# Reviewing a nanobody interface with Acinetobacter PrtN

The site on this Acinetobacter pyocin activator PrtN family protein posed a problem of mixed chemistry. Its strands carry leucines and aromatic rings alongside basic side chains, and an acidic loop lies next to them. A binder has to cover the nonpolar surface without leaving the surrounding polar groups short of partners.

Target sequence: MNRNNLSEQPIELNSQEFVVGDMVVVNELDHKEIFEVFGFYYSTPKRLFVKSACGKQLTLPVQFFRSASIAELEAKRRLTAEELARAEVS

Starting nanobody (VHH): QVQLQESGGGLVQAGGSLRLSCAVSGITFSIYIMYWYRQAPGKQRELVAIILTDSSTMYADSAKGRFTISRDNTKNTVYLQMDNLKPEDTAVYYCNAINLSGDYWGQGTQVTVSS

Predicted structure:
Amino acid sequence: MNRNNLSEQPIELNSQEFVVGDMVVVNELDHKEIFEVFGFYYSTPKRLFVKSACGKQLTLPVQFFRSASIAELEAKRRLTAEELARAEVS
Amino acid sequence: QVQLQESGGGLVQAGGSLRLSCAVSGITFSIYIMYWYRQAPGKQRELVAIILTDSSTMYADSAKGRFTISRDNTKNTVYLQMDNLKPEDTAVYYCNAINLSGDYWGQGTQVTVSS
């Protein structure tokens, strides 16, 4: 046996798991829409396919996404860190 | 088969401009989301810009205000206009075409920005 079995395990760089229907936001872009996960592309790293309420569709590696907070769902947009901190106090 | 061919790279002085092109064949170009990525030596490949099938655009913070992505569905070509170039923009630039049916990459074009 000349395979290194431990090296075949995926390295977890982003531990967040997403499923179809999850509401997510995209970091590091100039676009603040909330997206819904509607599919996956299984590459390394894994990509999400997402759609906005107005029908825009895109795909990016999973590390570009995080779950939308309740405050963001209510505001219908990605919030800044300051806005999120304020919403948690309220 | 599917072919993505980048062109327009080269050597340019800081403050200068370049226009990259990526000609696409073998797919129905108009239904693909088009991306520009770049990779400098020793660094991870990073996203630069996205153009959606309706021609709306999104930019990484490093590119916003200096770079413009566009597409011409009649020529099956995506463009990246790069203005006010900096040495930090030195990288191999890749185009990428994705939809649920496929994920295709070009071979890349070198951009070198000298001080």
């Amino acid at each position: 046996m000349n395979r290194n079995n431990l090296s075949e395990q995926p390295i977890e760089l982003n531990s967040q798991e997403f499923v179809v229907g999850d509401m997510v936001v995209v970091n590091e872009l100039d676009h603040k829409e909330i997206f819904e996960v509607f599919g996956f592309y299984y590459s390394t790293p894994k990509r999400l396919f997402v759609k906005s309420a107005c029908g825009k569709q895109l795909t990016l590696p999973v590390q570009f996404f995080r779950s939308a907070s309740i405050a963001e769902l209510e505001a219908k947009r990605r919030l800044t860190a300051e806005e999120l901190a304020r919403a948690e106090v309220s | 088969q599917v072919q993505l061919q980048e062109s327009g790279g080269g050597l340019v002085q800081a403050g200068g401009s370049l226009r990259l092109s990526c000609a696409v064949s073998g797919i129905t170009f108009s239904i693909y989301i088009m991306y520009w990525y770049r990779q400098a030596p020793g660094k991870q490949r990073e996203l630069v810009a996205i153009i959606l099938t309706d021609s709306s655009t999104m930019y990484a913070d490093s590119a916003k205000g200096r770079f413009t992505i566009s597409r011409d569905n009649t020529k099956n070509t995506v463009y990246l206009q790069m203005d006010n170039l900096k040495p930090e923009d030195t990288a191999v630039y890749y185009c990428n075409a994705i939809n649920l049916s496929g994920d295709y990459w070009g071979q890349g074009t070198q951009v070198t920005v000298s001080s």

All structures and binding effects described here were computed, and none was measured. Residues are numbered sequentially along each chain, not by an antibody scheme.

In the starting model, the binder's CDR1 lay against target Leu58, Thr59 and Leu60, with framework Leu47 on target Leu60 and Phe64. CDR2 reached from target Lys56 to the loop spanning Leu29 to His31, and CDR3 met target Tyr41, Arg47 and Phe49. Each round mutated the incumbent, the best design up to that point, and was judged against it.

## CDR2 between the acidic loop and the strands

In round 1, the D54S/S56Q variant, modelled with the target, was seemingly no different as a binder. Neither Asp nor Ser at CDR2 position 54 made a steady contact, while Gln56 packed on target Lys56, which Ser56 had only grazed. Binder Lys64 also gained a salt bridge to target Asp30, but the starting design remained the incumbent.

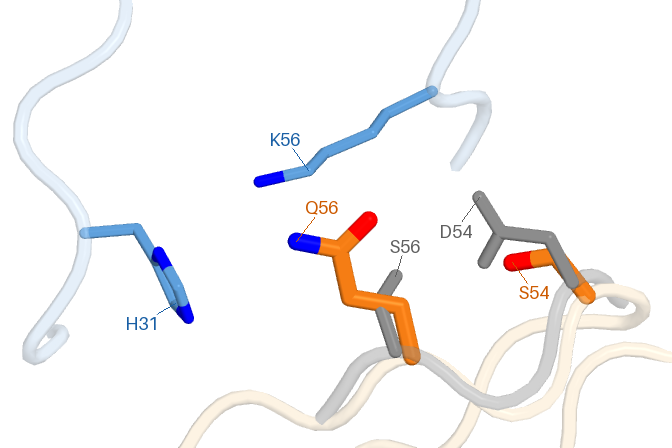
D54S/S56Q near target His31 and Lys56, with old side chains in gray, new ones in orange and target residues in blue. Each close-up shows one of several predicted models, with close polar atoms joined by dashes; the text follows the consensus of the predictions, so the two can differ.

In round 2, the predicted binding outlook for I50L/Y59S was likely neutral. Binder Leu50 kept contact with target Leu60 but lost Leu29, and binder Leu52 picked up target Leu58. Ser59 gave up the tyrosine's packing and one hydrogen bond to target Asp30, yet kept the bond between their backbones, which needs no particular side chain. Neither mutation was retained.

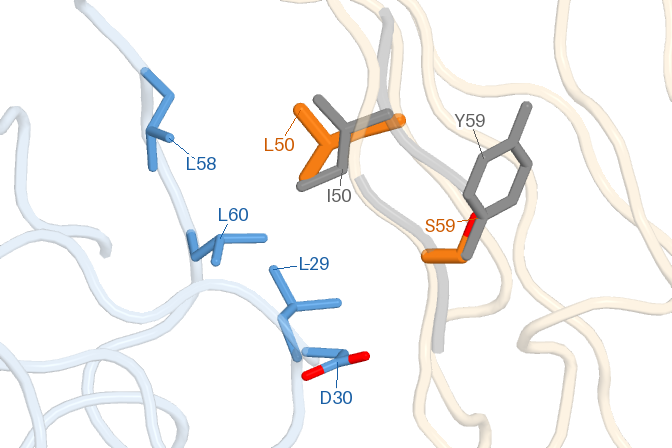
I50L/Y59S with target Leu29, Asp30, Leu58 and Leu60.

In round 3, M58Y appeared favorable to predicted binding, and the variant became the incumbent. Binder Met58 had packed on target Leu29, His31 and Leu58. Tyrosine kept these contacts, extended to Glu33 and Phe35, and hydrogen-bonded to Glu33. A broad ring with a polar tip plausibly suited this nonpolar patch with an acid at its edge. Nearby, target Lys56 gained a salt bridge from binder Asp54, plus packing and a hydrogen bond from Ser56.

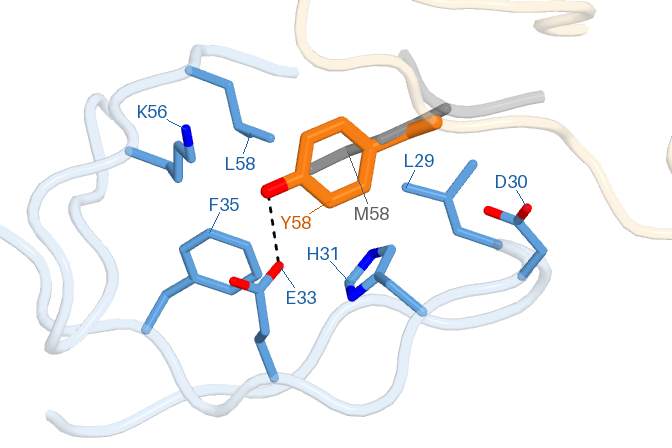
M58Y among target Leu29, His31, Glu33, Phe35 and Leu58.

In round 4, incorporating Y58M/L100F was predicted to reduce affinity. Methionine surrendered target Glu33 and Phe35, and binder Asp54 and Ser56 let go of Lys56. In CDR3, Phe100 kept the leucine's contact with target Phe49 and added Phe38. Given round 3, the reversion was the likelier cause of the decline, and Tyr58 stayed.

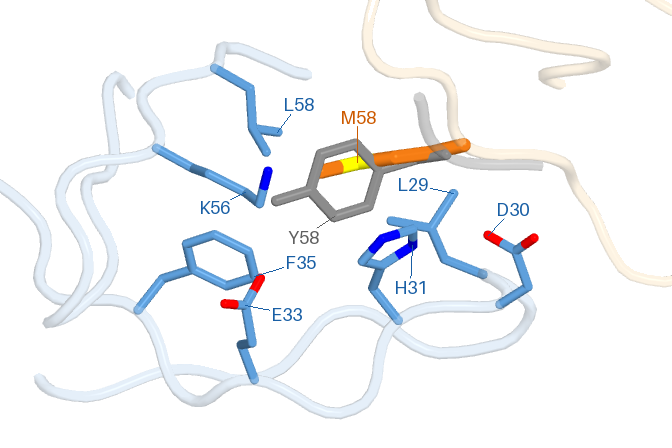
Y58M beside target Leu29, His31, Glu33, Phe35 and Leu58.

In round 5, the modelled D54Q/Y59M variant was seemingly a far weaker binder, with no dependable placement on the target. Glutamine removed the charge that paired binder Asp54 with target Lys56, and methionine replaced the tyrosine against target Asp30. Both positions had accepted serine in the starting design, so the old contacts did not readily explain so large a loss.

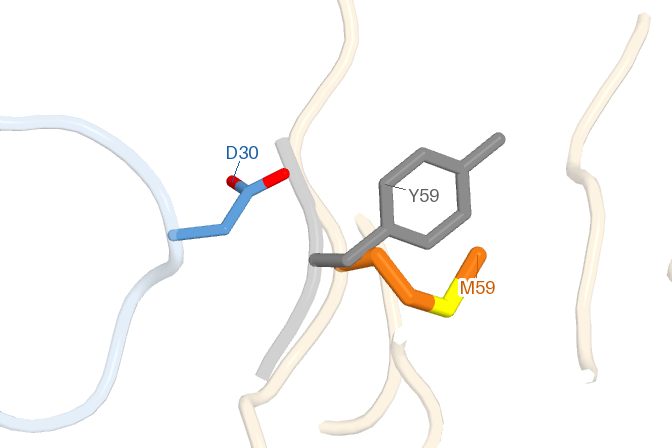
Y59M near target Asp30, with the variant laid onto the earlier design's pose.

In round 6, the predicted outlook for D54Y/N99L was strongly negative, and the binding mode was again uncertain. A bulky neutral ring replaced the salt-bridge partner of target Lys56, while leucine replaced a CDR3 asparagine that had only brushed target Phe49. The two effects could not be separated, and both mutations were dropped.

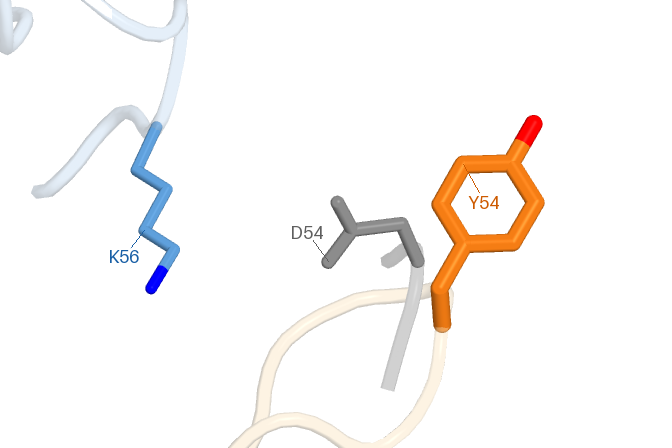
D54Y beside target Lys56.

## The patch around target Glu33 and Phe35

In round 7, Y58F, placed in the incumbent, seemed unfavorable to predicted binding. Phenylalanine still packed on target Leu29, His31, Phe35 and Leu58, but lost both the packing and the hydrogen bond at Glu33. Since only the hydroxyl had been removed, this was the cleanest evidence that the polar tip of binder Tyr58 contributed.

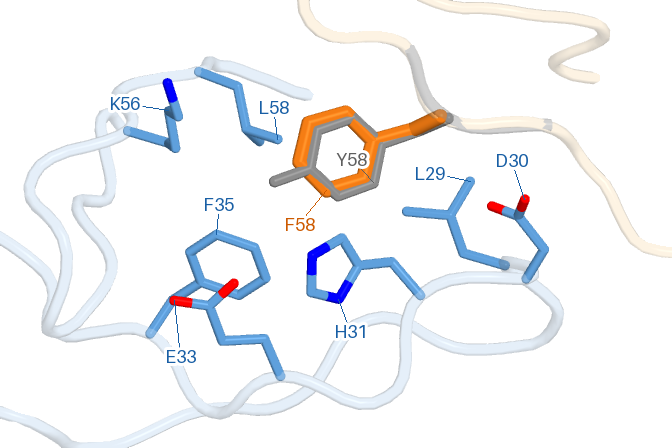
Y58F among target Leu29, His31, Glu33, Phe35 and Leu58.

In round 8, incorporating Y58N was predicted to reduce affinity sharply, and no reliable complex emerged. Asparagine can donate a hydrogen bond, but it was probably too short and polar to cover the target leucines and reach Glu33 as tyrosine had.

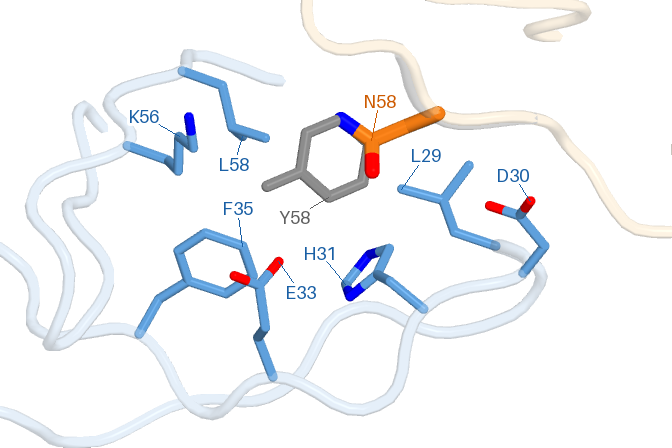
Y58N laid onto the earlier design's pose, near target Leu29, Glu33, Phe35 and Leu58.

In round 9, the L52I/Y58D variant was seemingly a much weaker binder and could not be modelled in a convincing position. Isoleucine changed the branching of the CDR2 residue resting on target Lys56. Aspartate removed the ring and could have put negative charge near target Glu33 and Asp30. That was a plausible liability, although neither mutation was tested alone.

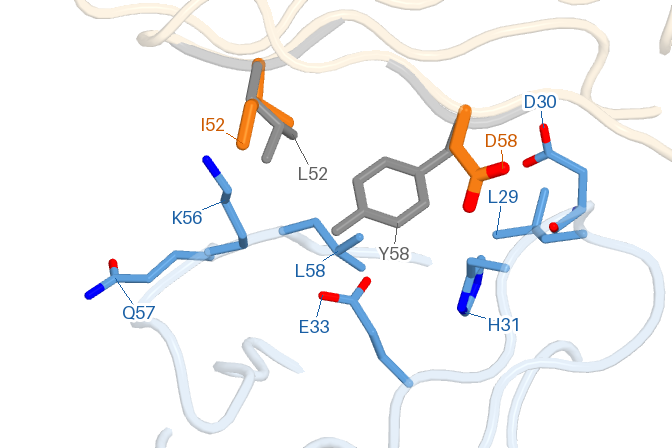
L52I/Y58D laid onto the earlier design's pose, near target Asp30, Glu33, Lys56 and Leu58.

In round 10, the predicted outlook for Y58L/D103S was very poor, with the docking left unresolved. Leucine remained nonpolar but lacked tyrosine's reach and hydroxyl, while serine could not reproduce the salt bridge from CDR3 Asp103 to target Arg47. Separate parts of the interface were altered together, so the blame could not be divided.

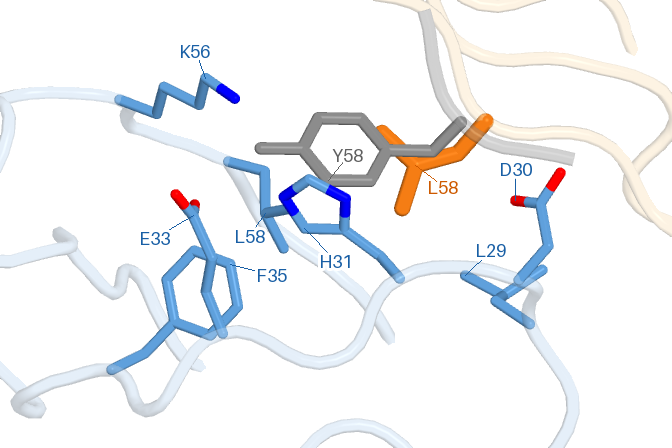
Y58L near target Leu29, His31, Glu33, Phe35 and Leu58.

## The strand from target Lys56 to Leu60 and its surroundings

In round 11, Y35Q/I50Q appeared highly unfavorable to predicted binding and gave no trustworthy pose. CDR1 Tyr35 had hydrogen-bonded to the backbone of target Thr59 and packed on Thr59 and Leu60, and binder Ile50 had also rested on Leu60. Flexible polar amides were probably poor cover for this nonpolar surface.

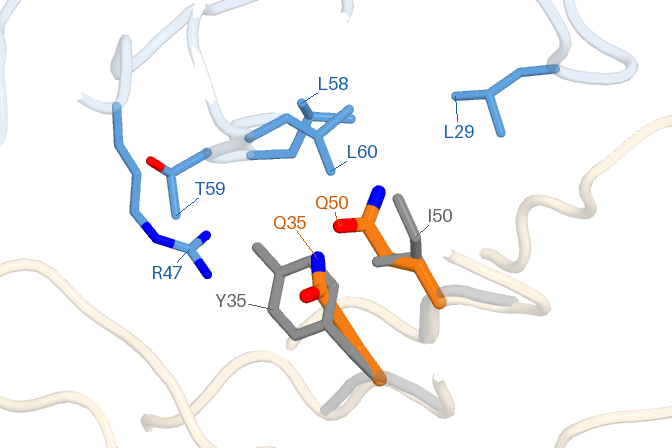
Y35Q/I50Q laid onto the earlier design's pose, near target Leu58, Thr59 and Leu60.

In round 12, incorporating S56G was predicted to lower affinity. Binder Ser56 had packed on target Lys56 and hydrogen-bonded to it, whereas glycine made no lasting contact. Together with the glutamine tolerated in round 1, this suggested that a side chain able to meet the lysine was useful, though glycine may also have loosened the loop.

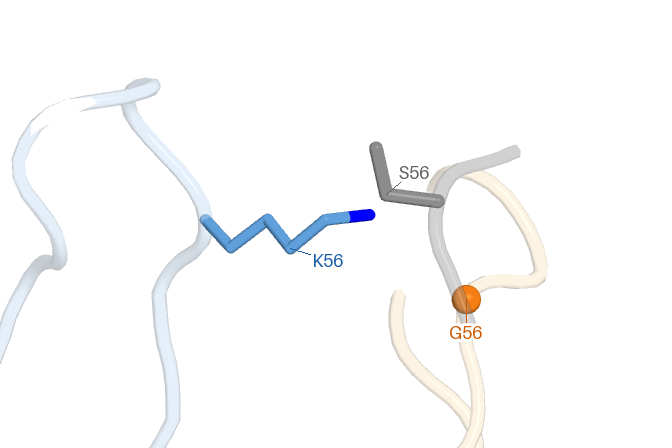
S56G beside target Lys56.

In round 13, the modelled Y58R variant was seemingly a far weaker binder, without a settled orientation. Arginine might in principle have paired with target Glu33, but its flexible, charged side chain was presumably a poor substitute for a ring against target Leu29, Phe35 and Leu58. The round 3 design remained the incumbent.

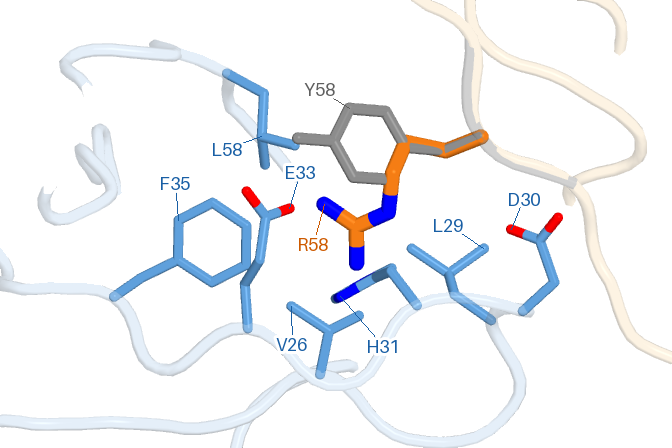
Y58R laid onto the earlier design's pose, near target Leu29, Asp30, Glu33, Phe35 and Leu58.

## CDR3 and CDR2 on the flanks of the site

In round 14, the predicted outlook for L100R/D103E was likely positive, and this variant became the incumbent. Binder Arg100 packed on target Phe49 as leucine had, and Glu103 preserved the salt bridge to target Arg47. Arginine can interact well with an aromatic face and glutamate has a longer reach, but the unchanged contacts did not explain the gain.

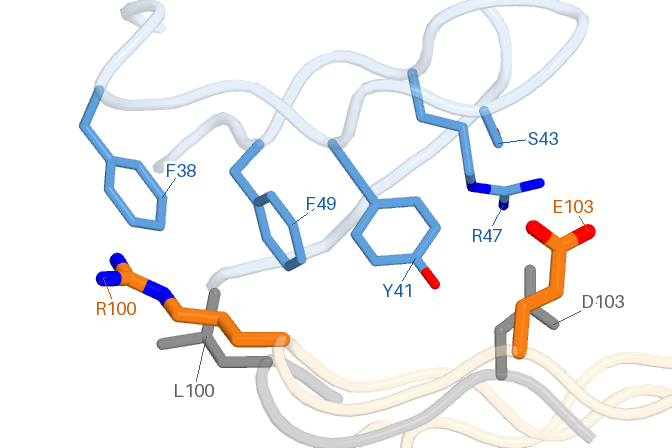
L100R/D103E near target Phe38, Tyr41, Arg47 and Phe49.

In round 15, Y59V/I98V seemed favorable to predicted binding, and both mutations were carried forward. Binder Val59 kept only the backbone-to-backbone bond with target Asp30, while CDR3 Val98 still packed on target Arg47 and Thr59. In the framework, Tyr37 gained packing on target Phe64, and Asp61 packed on target Leu29 and hydrogen-bonded to the Asp30 backbone. The smaller side chains may have let the framework settle closer, outweighing the lost salt bridge from binder Asp54 to target Lys56.

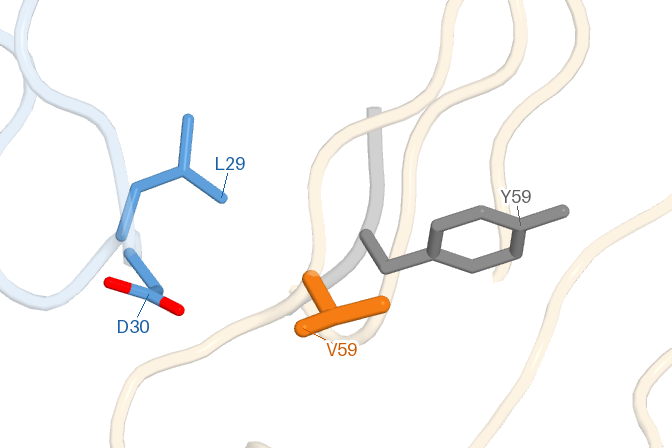
Y59V beside target Leu29 and Asp30.

In round 16, incorporating S101R/E103D was predicted to leave affinity about the same, so neither was kept. CDR3 Ser101 had made no steady contact, and arginine only skimmed target Tyr41. Binder Asp103 lost the glutamate's packing on target Arg47 but preserved the salt bridge.

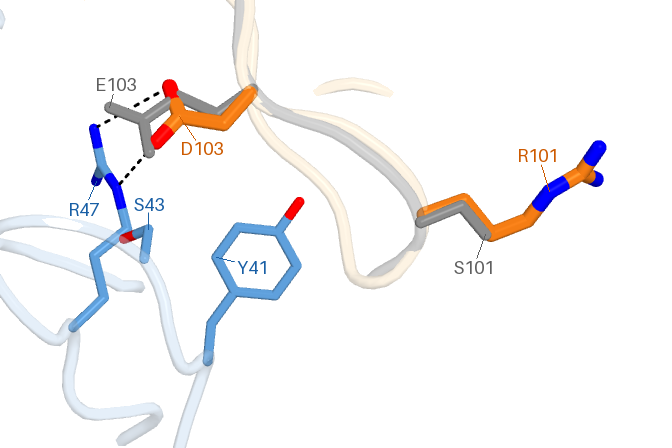
S101R/E103D near target Tyr41, Ser43 and Arg47, with the old binder laid onto the new pose.

In round 17, the modelled S101R variant was seemingly no different as a binder and was set aside. Arginine again just brushed target Tyr41, and the salt bridge from binder Asp54 to target Lys56 returned without evident benefit. Comparison with round 16 suggested that either acid served at binder position 103.

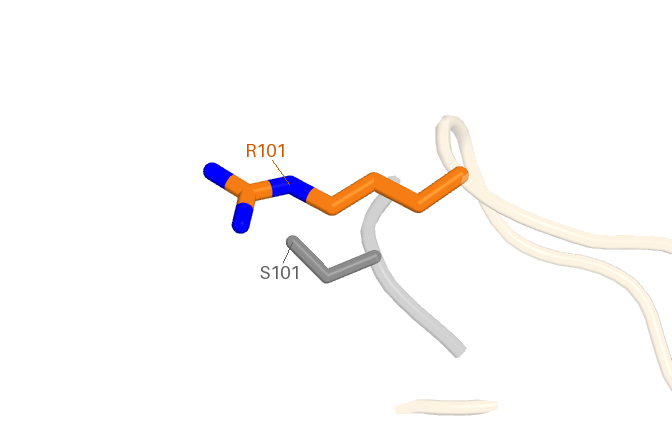
S101R, with no target residue close enough to be drawn.

In round 18, the predicted outlook for L52S/Y58S was strongly negative, and no credible complex formed in the model. Small polar serines replaced both the CDR2 leucine on target Lys56 and the tyrosine spanning target Leu29, Glu33 and Phe35, probably stripping away too much packing. The incumbent stood.

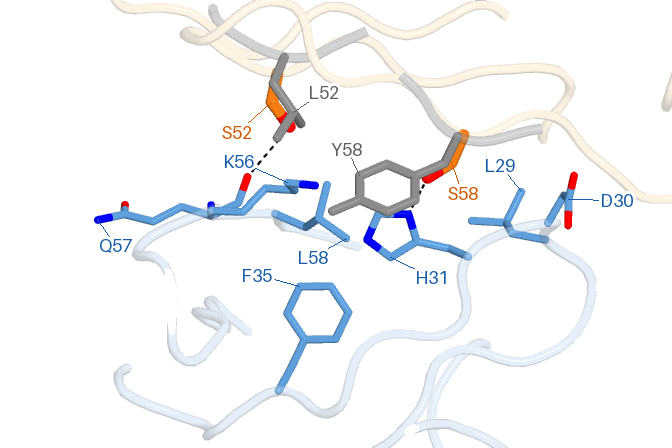
L52S/Y58S near target Leu29, His31, Phe35, Lys56 and Leu58.

## The interface as a whole

The best design came from round 15 and carried M58Y/Y59V/I98V/L100R/D103E. It was predicted to bind far better than the start, although its modelled interface was only moderately confident.

Final nanobody: QVQLQESGGGLVQAGGSLRLSCAVSGITFSIYIMYWYRQAPGKQRELVAIILTDSSTYVADSAKGRFTISRDNTKNTVYLQMDNLKPEDTAVYYCNAVNRSGEYWGQGTQVTVSS

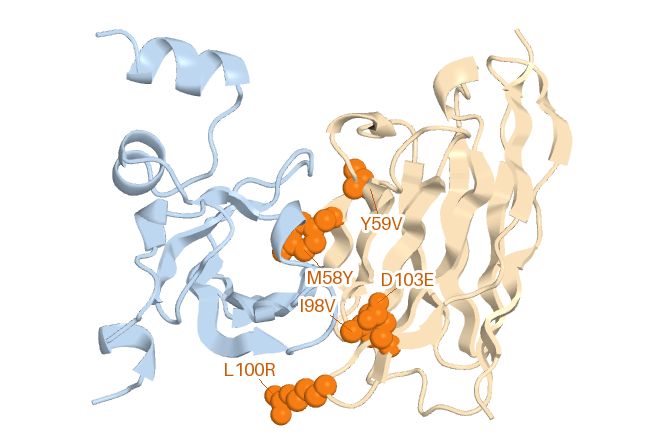
The final complex, with the target in pale blue, the binder in pale orange and side chains that differ from the start as orange spheres.

The predictions most clearly favored tyrosine at binder position 58, with its ring on target Leu29, His31, Phe35 and Leu58 and its hydroxyl at Glu33. Phenylalanine and methionine fared worse, and asparagine and arginine far worse. Binder Ile33, Tyr35, Tyr37 and Leu47 covered the stretch from target Leu58 to Phe64, while Leu52 and Ser56 met Lys56.

On the flanks, the models favored an acid at binder position 103 for target Arg47, and supported Val98 against Arg47 and Thr59 and Arg100 against Phe49, though only as parts of paired mutations. Binder position 59 held target Asp30 through its backbone and did not need a ring. Framework Lys64 paired with target Asp30, and framework Asp61 with target Arg78, albeit close to the like charge of Asp30. Position 101 offered little.

The changes to avoid, on these predictions, were replacing binder Tyr58, placing glycine at 56, and putting glutamines at both 35 and 50. Position 54 called for caution: its salt bridge appeared dispensable, yet the paired mutations bringing glutamine or tyrosine there fared very poorly.